# Fitting an antibody to the small subunit of exodeoxyribonuclease 7

How can an antibody grip a surface crowded with charge? This mostly helical site on the exodeoxyribonuclease 7 small subunit from Pseudomonadota mixes many acidic side chains with a few basic and nonpolar ones. Charged groups are comfortable in water, so a binder that covers them must make up for the water they lose.

Target sequence: MSEQSEAIAQMSFEAALKRLEEIVRKLESGEAPLDESIELYEEGERLKQQCEARLKAAQARIEKIQIGRDGQPAGTVPFDGE

Starting antibody Fv: VH: QVQLQESGPGLVKPSETLSLTCTVSGFSITFLALHWVRQAPGKGLEWLGVIIPGVGTIYNTPFTSRLTISVDTSKNQFSLKLSSVTAADTAVYYCARRSVFVLAHWGQGTLVTVSS VL: EIVLTQSPDFQSVTPKEKVTITCRASQSVGTNLHWYQQKPDQSPKLLIKHASTLESGIPSRFSGSGSGTDFTLTINSLEAEDAATYYCQQSDSVPYTFGQGTKLEIK

Folding the sequences together gives this model.
């Protein structure tokens, strides 16, 4: 719940994806009892959301870099007198 | 069912490190949220922190500089280390795990006394 | 930090009477409020989860109600074995916090 959400929010994309893959494999095995499977499913949903958030943030950074480059004329550097 | 059992020294000297281990049976700790809670004699319950293996650790604010919670998934164990202890750290220490979004499973507790 | 305040701190009760224990949170915890029973020299035992859901194996004389900031644990017909200390606990935010406890004794 609150502790899980806070901990997951600190994870990198790669760490969250690795954990999500482990949870999916555990759920697919059918070995987890129902109560534990409910918790695994909830963690999996939060990890999926974290992966999506990290990917969206990375995409936004790429677009900002591209806008910065595209904002200057090809072959010239703007003169900035301030 | 899922069982938790605390172990470790019952007596620790002031300024030293309190070290406890919780052994879990019945389910892999890799997928559990694993908590430490303590209770000073005659007092209420105090939450110390949580570890979710492979995900992260959160400590209660007064303990962030002294407390370490760690896991050994090969032994299905998690541990508590509390450094620089004083008499105020004398308590029964419980390990607990979350099940269905609540702390449903608790160990029996172990008394740790901080004394010279 | 969410402070949980229980009332009363102590109550001496007669068997078969109805007992009501309250827990007030310093800010809303939704339904993320749980009740535990602790007997001397034992670990806490979960009674009520998520404000009102009875834990499996707990007698039906125990019930819980409330949401937000005001919560109640009720024992409809007290039995001698119910002499214990009762704690509320919130899991809405970290750090998890407990009420100060309510001790019930048998008259």

Everything said here about structures and binding comes from computer prediction rather than measurement. Residues are numbered sequentially along each chain, not by an antibody scheme. Each round changes the best design so far and is compared with it, and only improvements carry forward.

## Round 1: lysine in place of heavy-chain Arg98

Can one positive side chain stand in for another in CDR-H3?

Prediction: The change is predicted to weaken binding. Arg98 forms salt bridges with target Glu3 and Glu39, whereas the lysine variant cannot be placed reliably on the target. Charge alone seems insufficient, perhaps because arginine reaches farther and offers a broader hydrogen-bonding group.

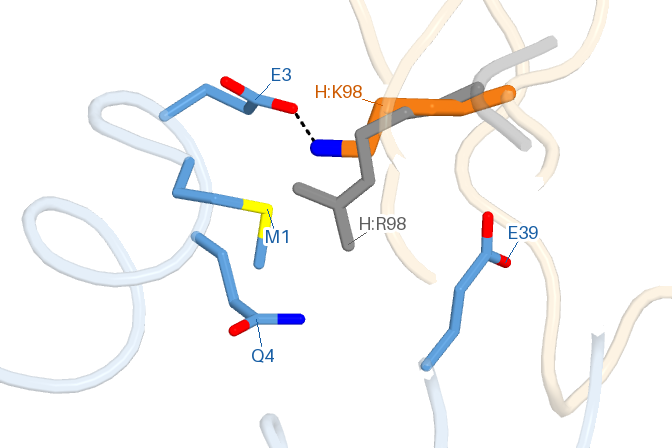
Lysine (new, orange) in place of heavy-chain Arg98 (old, gray), with target Glu3, Gln4 and Glu39 (blue). Dashes in these pictures mark polar contacts in a single prediction; a bond that most other predictions lack is treated as absent in the text.

## Round 2: tyrosine in place of heavy-chain Ile52, asparagine in place of light-chain Ser91

What follows when CDR-H2 gains a ring and CDR-L3 an amide?

Prediction: Predicted affinity rises sharply, and both changes are kept. Ile52 rests against target Glu3 and Gln4; tyrosine still touches Gln4 and hydrogen-bonds to Glu3. Asn91 trades serine's backbone hydrogen bond to target Ser2 for contact with Met1, and heavy-chain Arg98 gains a hydrogen bond to target Gln4. A hydroxyl suits an acidic neighbor, but neither change can be credited alone.

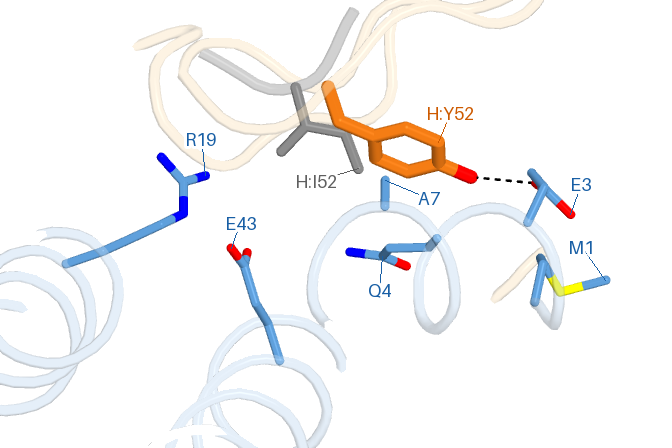
Tyrosine in place of heavy-chain Ile52, with target Met1, Glu3 and Gln4.

## Round 3: tyrosine in place of heavy-chain Phe31

What does adding a hydroxyl to this CDR-H1 ring do?

Prediction: The predicted effect is strongly negative. Phe31 lies against target Arg19, Glu22, Ile23 and Leu40; tyrosine exchanges Glu22 for Lys26 and keeps the rest. That modest shift hardly explains the result, though partly burying a hydroxyl may be costly.

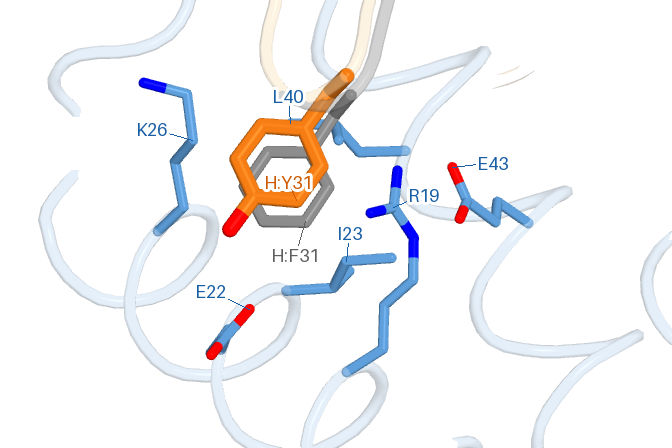
Tyrosine in place of heavy-chain Phe31, with target Glu22, Ile23, Lys26 and Leu40.

## Round 4: glutamine in place of heavy-chain Thr30, asparagine in place of heavy-chain Val55

How do amides fare at these CDR-H1 and CDR-H2 positions?

Prediction: Together they are predicted to be very harmful. Thr30 makes a backbone hydrogen bond to target Arg19, and Val55 nestles among target Ala7, Ile8, Met11 and Arg19. The variant yields no dependable complex. Asparagine may be too polar for that largely greasy patch, but this round cannot separate the changes.

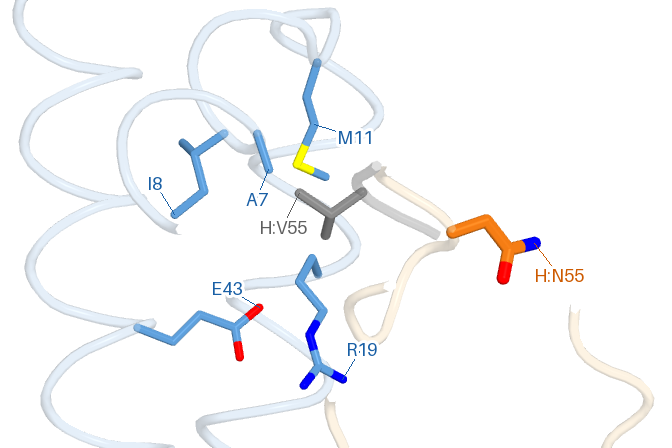
Asparagine in place of heavy-chain Val55, with target Ala7, Ile8, Met11 and Arg19.

## Round 5: histidine in place of heavy-chain Arg98

How does an imidazole ring compare with arginine here?

Prediction: Predicted affinity falls steeply. Arg98 hydrogen-bonds to target Gln4 and forms a salt bridge with Glu39; with histidine, the antibody's placement is uncertain. Shorter and mostly uncharged at neutral pH, histidine probably cannot do the same work.

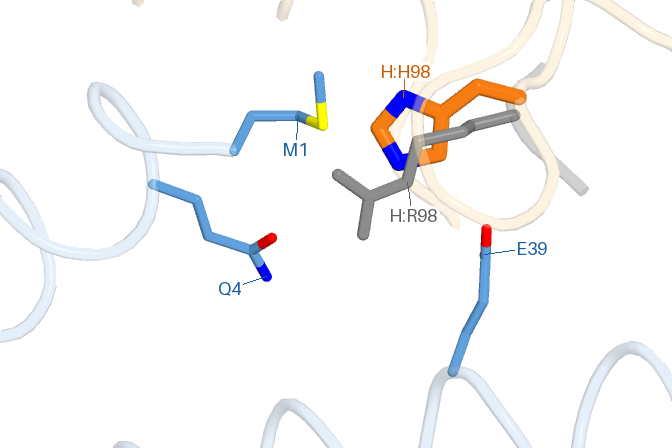
Histidine in place of heavy-chain Arg98, overlaid on the earlier pose, with target Gln4 and Glu39.

## Round 6: histidine in place of heavy-chain Leu32

What happens when a polar ring replaces this CDR-H1 leucine?

Prediction: The change is predicted to be helpful and carries forward. Leu32 has no consistent partner on the target, whereas histidine settles against target Glu36. Heavy-chain Phe27 loses its contact with that glutamate, and heavy-chain Phe31 lets go of target Arg19 and Ile23. A ring that can donate hydrogen bonds plausibly makes a better neighbor for the carboxylate.

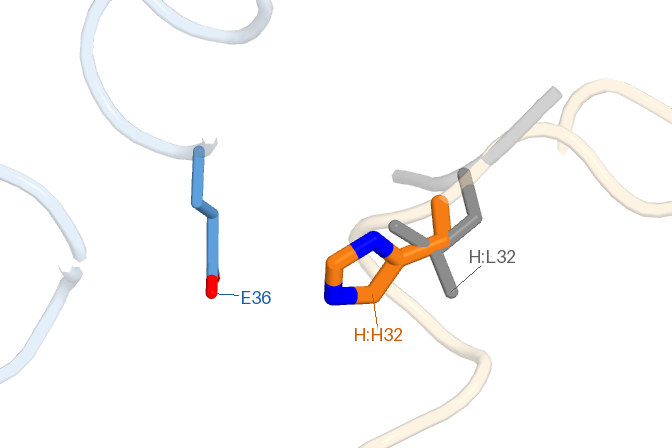
Histidine in place of heavy-chain Leu32, with target Glu36.

## Round 7: valine in place of heavy-chain Phe31

Does a smaller nonpolar side chain suit this position?

Prediction: Valine is predicted to weaken binding greatly. Phe31 now touches target Glu22, Lys26 and Leu40, while valine touches Glu36 and Leu40. Other contacts shift too, and heavy-chain Phe101 loses its backbone hydrogen bond to target Glu39. Taken with the tyrosine result, this suggests a preference for a large ring without a polar tip.

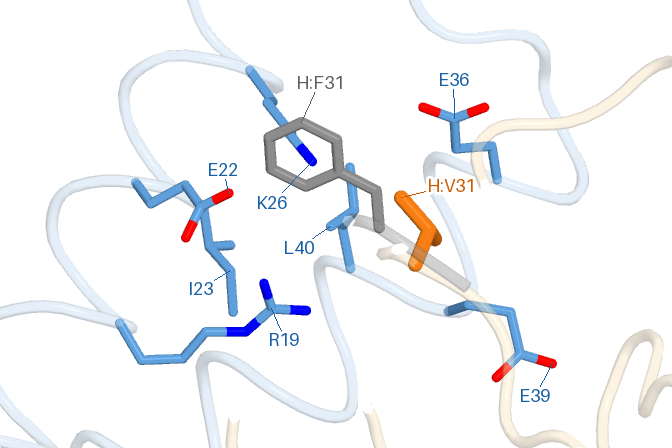
Valine in place of heavy-chain Phe31, with target Glu22, Lys26, Glu36 and Leu40.

## Round 8: phenylalanine in place of heavy-chain Val100

How does extra bulk in CDR-H3 affect the design?

Prediction: It is predicted to strengthen binding, and phenylalanine joins the best design so far. Valine leans on target Asp35; the ring also reaches Leu34 and Ile38 while the backbone hydrogen bond to Glu39 persists. Heavy-chain Arg97 gains a salt bridge with target Asp35. Covering more nonpolar surface is a likely source of the benefit.

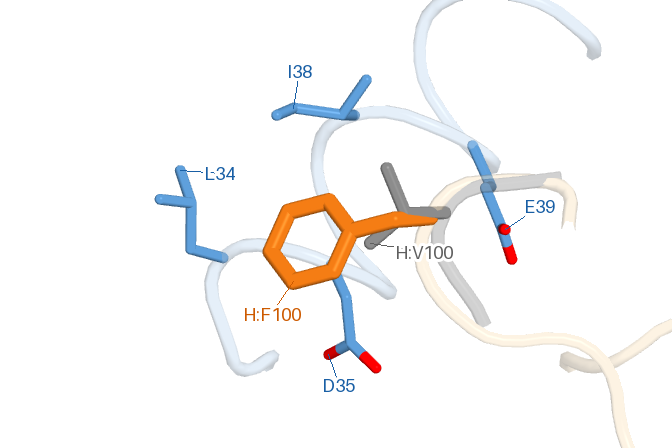
Phenylalanine in place of heavy-chain Val100, with target Leu34, Asp35, Ile38 and Glu39.

## Round 9: alanine in place of heavy-chain Tyr52

What if this CDR-H2 side chain shrinks to a methyl group?

Prediction: Predicted affinity falls a long way. Tyr52 hydrogen-bonds to target Glu3 and rests on Gln4, and without it no trustworthy arrangement emerges. Alanine presumably lacks both the reach and the donor group to engage these residues.

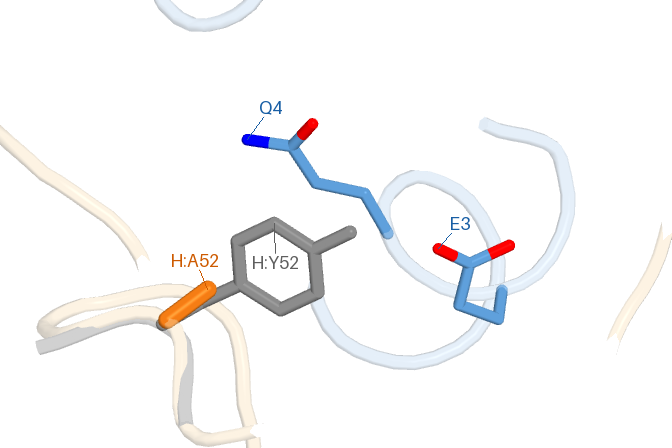
Alanine in place of heavy-chain Tyr52, overlaid on the earlier pose, with target Glu3 and Gln4.

## Round 10: arginine in place of heavy-chain Ser99, valine in place of heavy-chain Phe100

What is the net result of adding a charge to CDR-H3 and restoring its valine?

Prediction: The pair's predicted effect is heavily negative. Arg99 turns serine's hydrogen bond to target Asp35 into a salt bridge, but heavy-chain Arg97 switches from that aspartate to target Glu36. Valine gives up target Leu34 and Ile38. The lost packing probably contributes, given round 8, while arginine's own effect remains unknown.

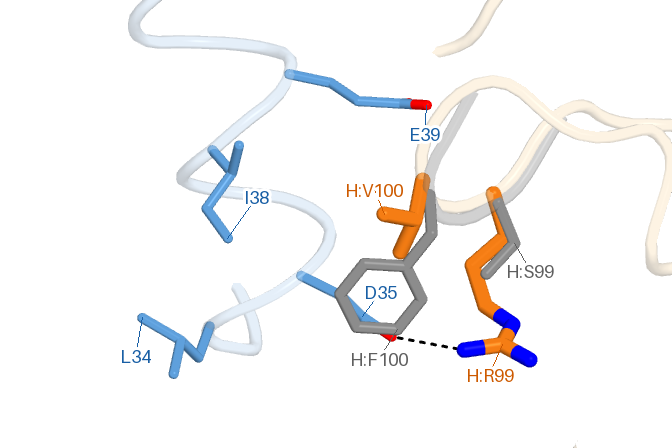
Arginine in place of heavy-chain Ser99 and valine in place of Phe100, with target Leu34, Asp35 and Ile38.

## Round 11: leucine in place of heavy-chain Val55

Does one more carbon matter at this CDR-H2 position?

Prediction: Leucine is predicted to be harmful. It retains valine's contacts with target Ile8 and Arg19 but loses Ala7 and Met11, and the backbone hydrogen bond from heavy-chain Pro53 to target Arg19 disappears. Both side chains are nonpolar, so shape appears to matter here.

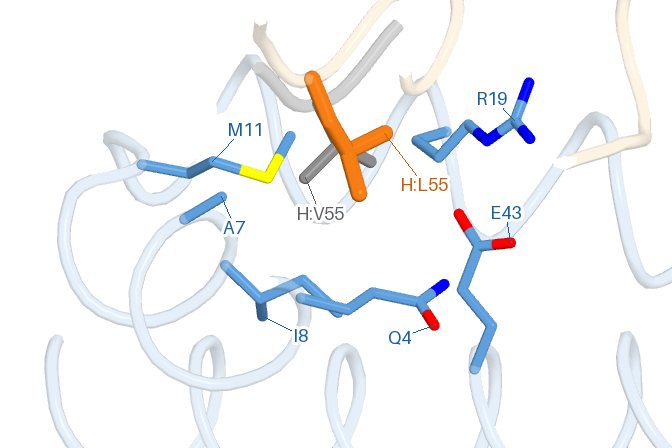
Leucine in place of heavy-chain Val55, with target Ala7, Ile8, Met11 and Arg19.

## Round 12: histidine in place of both heavy-chain Tyr52 and Arg98

How does the design respond to paired histidines in CDR-H2 and CDR-H3?

Prediction: They are predicted to weaken binding severely. His52 preserves the hydrogen bond to target Glu3 and the contact with Gln4. His98 only grazes target Glu3 and Glu39, without arginine's salt bridge or hydrogen bond. This and round 5 point toward position 98, although His52 is not tested alone.

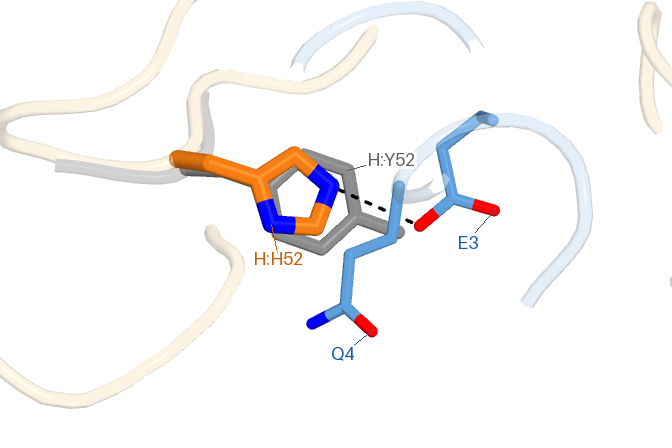
Histidine in place of heavy-chain Tyr52, with target Glu3 and Gln4.

## Round 13: asparagine in place of heavy-chain Arg98

What does a neutral amide do at this CDR-H3 position?

Prediction: There is a large fall in predicted affinity. Arginine's links to target Gln4 and Glu39 give way to a complex too uncertain to interpret. Asparagine can hydrogen-bond, but the replacements tried here suggest that length, charge and arginine's flat guanidinium group work together.

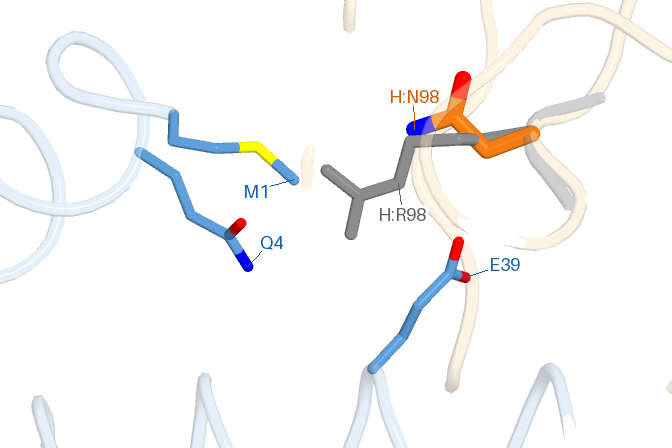
Asparagine in place of heavy-chain Arg98, overlaid on the earlier pose, with target Gln4 and Glu39.

## Round 14: glutamine in place of heavy-chain Thr30

How does this CDR-H1 change behave by itself?

Prediction: It is predicted to be harmless but brings no clear gain, so threonine stays. Either residue hydrogen-bonds to target Arg19 through the backbone, which may explain the tolerance. Asparagine at heavy-chain position 55 becomes the likelier cause of the loss in round 4, though the surrounding design now differs.

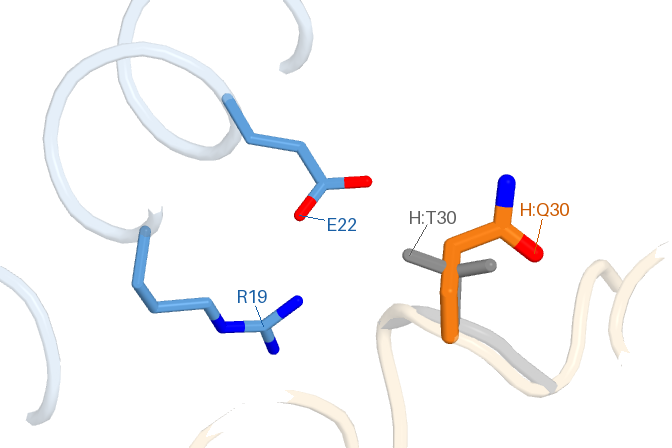
Glutamine in place of heavy-chain Thr30, with target Arg19 and Glu22.

## Round 15: glutamate in place of heavy-chain Val55

What comes of putting a negative charge into CDR-H2?

Prediction: Glutamate is predicted to be highly harmful. Valine fits against target Ala7, Ile8, Met11 and Arg19, while the variant finds no convincing position. A carboxylate could in principle pair with that arginine, but burying it among nonpolar neighbors probably costs more.

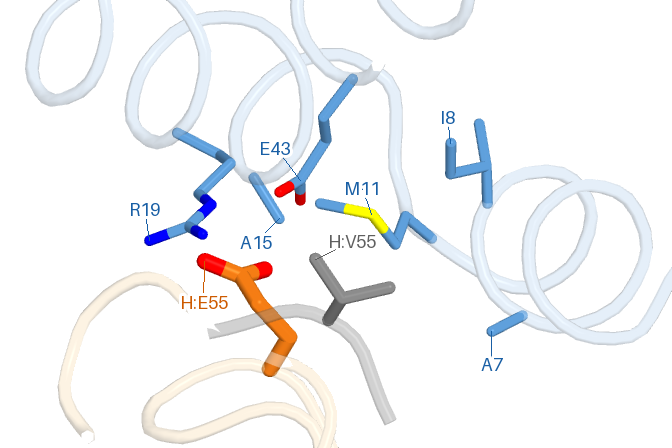
Glutamate in place of heavy-chain Val55, with target Ala7, Ile8, Met11, Arg19 and Glu43.

## Round 16: leucine in place of heavy-chain Arg97, tryptophan in place of light-chain Tyr96

How do more hydrophobic side chains fare in CDR-H3 and CDR-L3?

Prediction: The predicted effect is negative by a wide margin. Arg97 forms a salt bridge with target Asp35, and Tyr96 hydrogen-bonds to target Glu3; the variant's contacts cannot be assigned with confidence. Removing either the charge or the hydroxyl could deprive an acid of a partner, and their shares of the loss are unresolved.

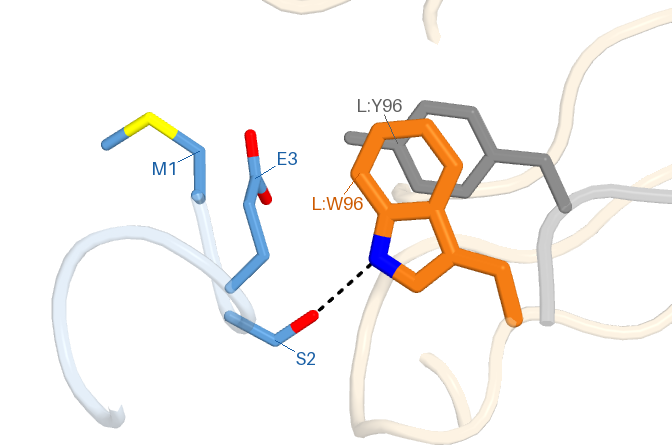
Tryptophan in place of light-chain Tyr96, with target Met1, Ser2 and Glu3.

## What this target wants from a binder

The best design overall comes from round 8, with a confidently modelled interface and predicted binding far stronger than at the start. Its heavy chain has histidine in place of Leu32, tyrosine in place of Ile52 and phenylalanine in place of Val100, and its light chain has asparagine in place of Ser91.

Final sequence: VH: QVQLQESGPGLVKPSETLSLTCTVSGFSITFHALHWVRQAPGKGLEWLGVIYPGVGTIYNTPFTSRLTISVDTSKNQFSLKLSSVTAADTAVYYCARRSFFVLAHWGQGTLVTVSS VL: EIVLTQSPDFQSVTPKEKVTITCRASQSVGTNLHWYQQKPDQSPKLLIKHASTLESGIPSRFSGSGSGTDFTLTINSLEAEDAATYYCQQNDSVPYTFGQGTKLEIK

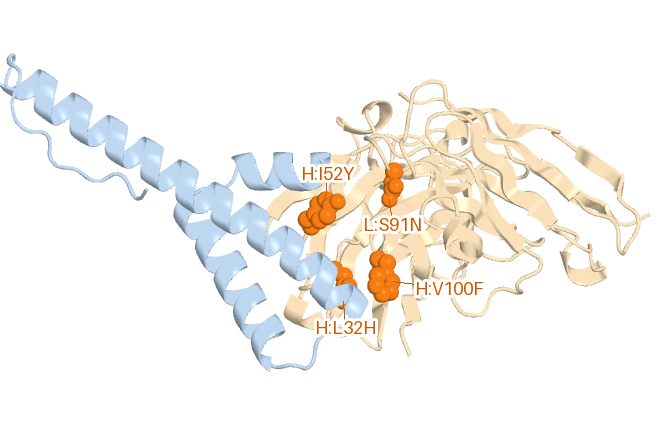
The final complex, with the target pale blue, the binder pale orange and side chains that differ from the start as orange spheres.

The predictions favor well-placed charges and hydrogen-bond donors opposite the target's acids. Heavy-chain Arg98, which engages target Gln4 and Glu39, outperforms every replacement tried. Heavy-chain Tyr52 and light-chain Tyr96 hydrogen-bond to target Glu3, heavy-chain His32 hydrogen-bonds to target Glu36 in the final model, and heavy-chain Arg97 and Ser99 meet target Asp35.

They also favor nonpolar side chains shaped to each patch. On the heavy chain, that means phenylalanine at 31 against target Leu40, compact valine at 55 against target Ala7, Ile8 and Met11, and phenylalanine at 100 against target Leu34 and Ile38. Heavy-chain Phe101 also lies on the target but is never varied, while position 30 accepts threonine or glutamine.

The heavy-chain choices that the predictions disfavor are a shorter or neutral residue at 98, alanine at 52, a smaller or hydroxyl-bearing residue at 31, and a larger, acidic or probably just polar residue at 55. Even on this acidic surface, they favor keeping nonpolar packing over trading it for a new positive charge.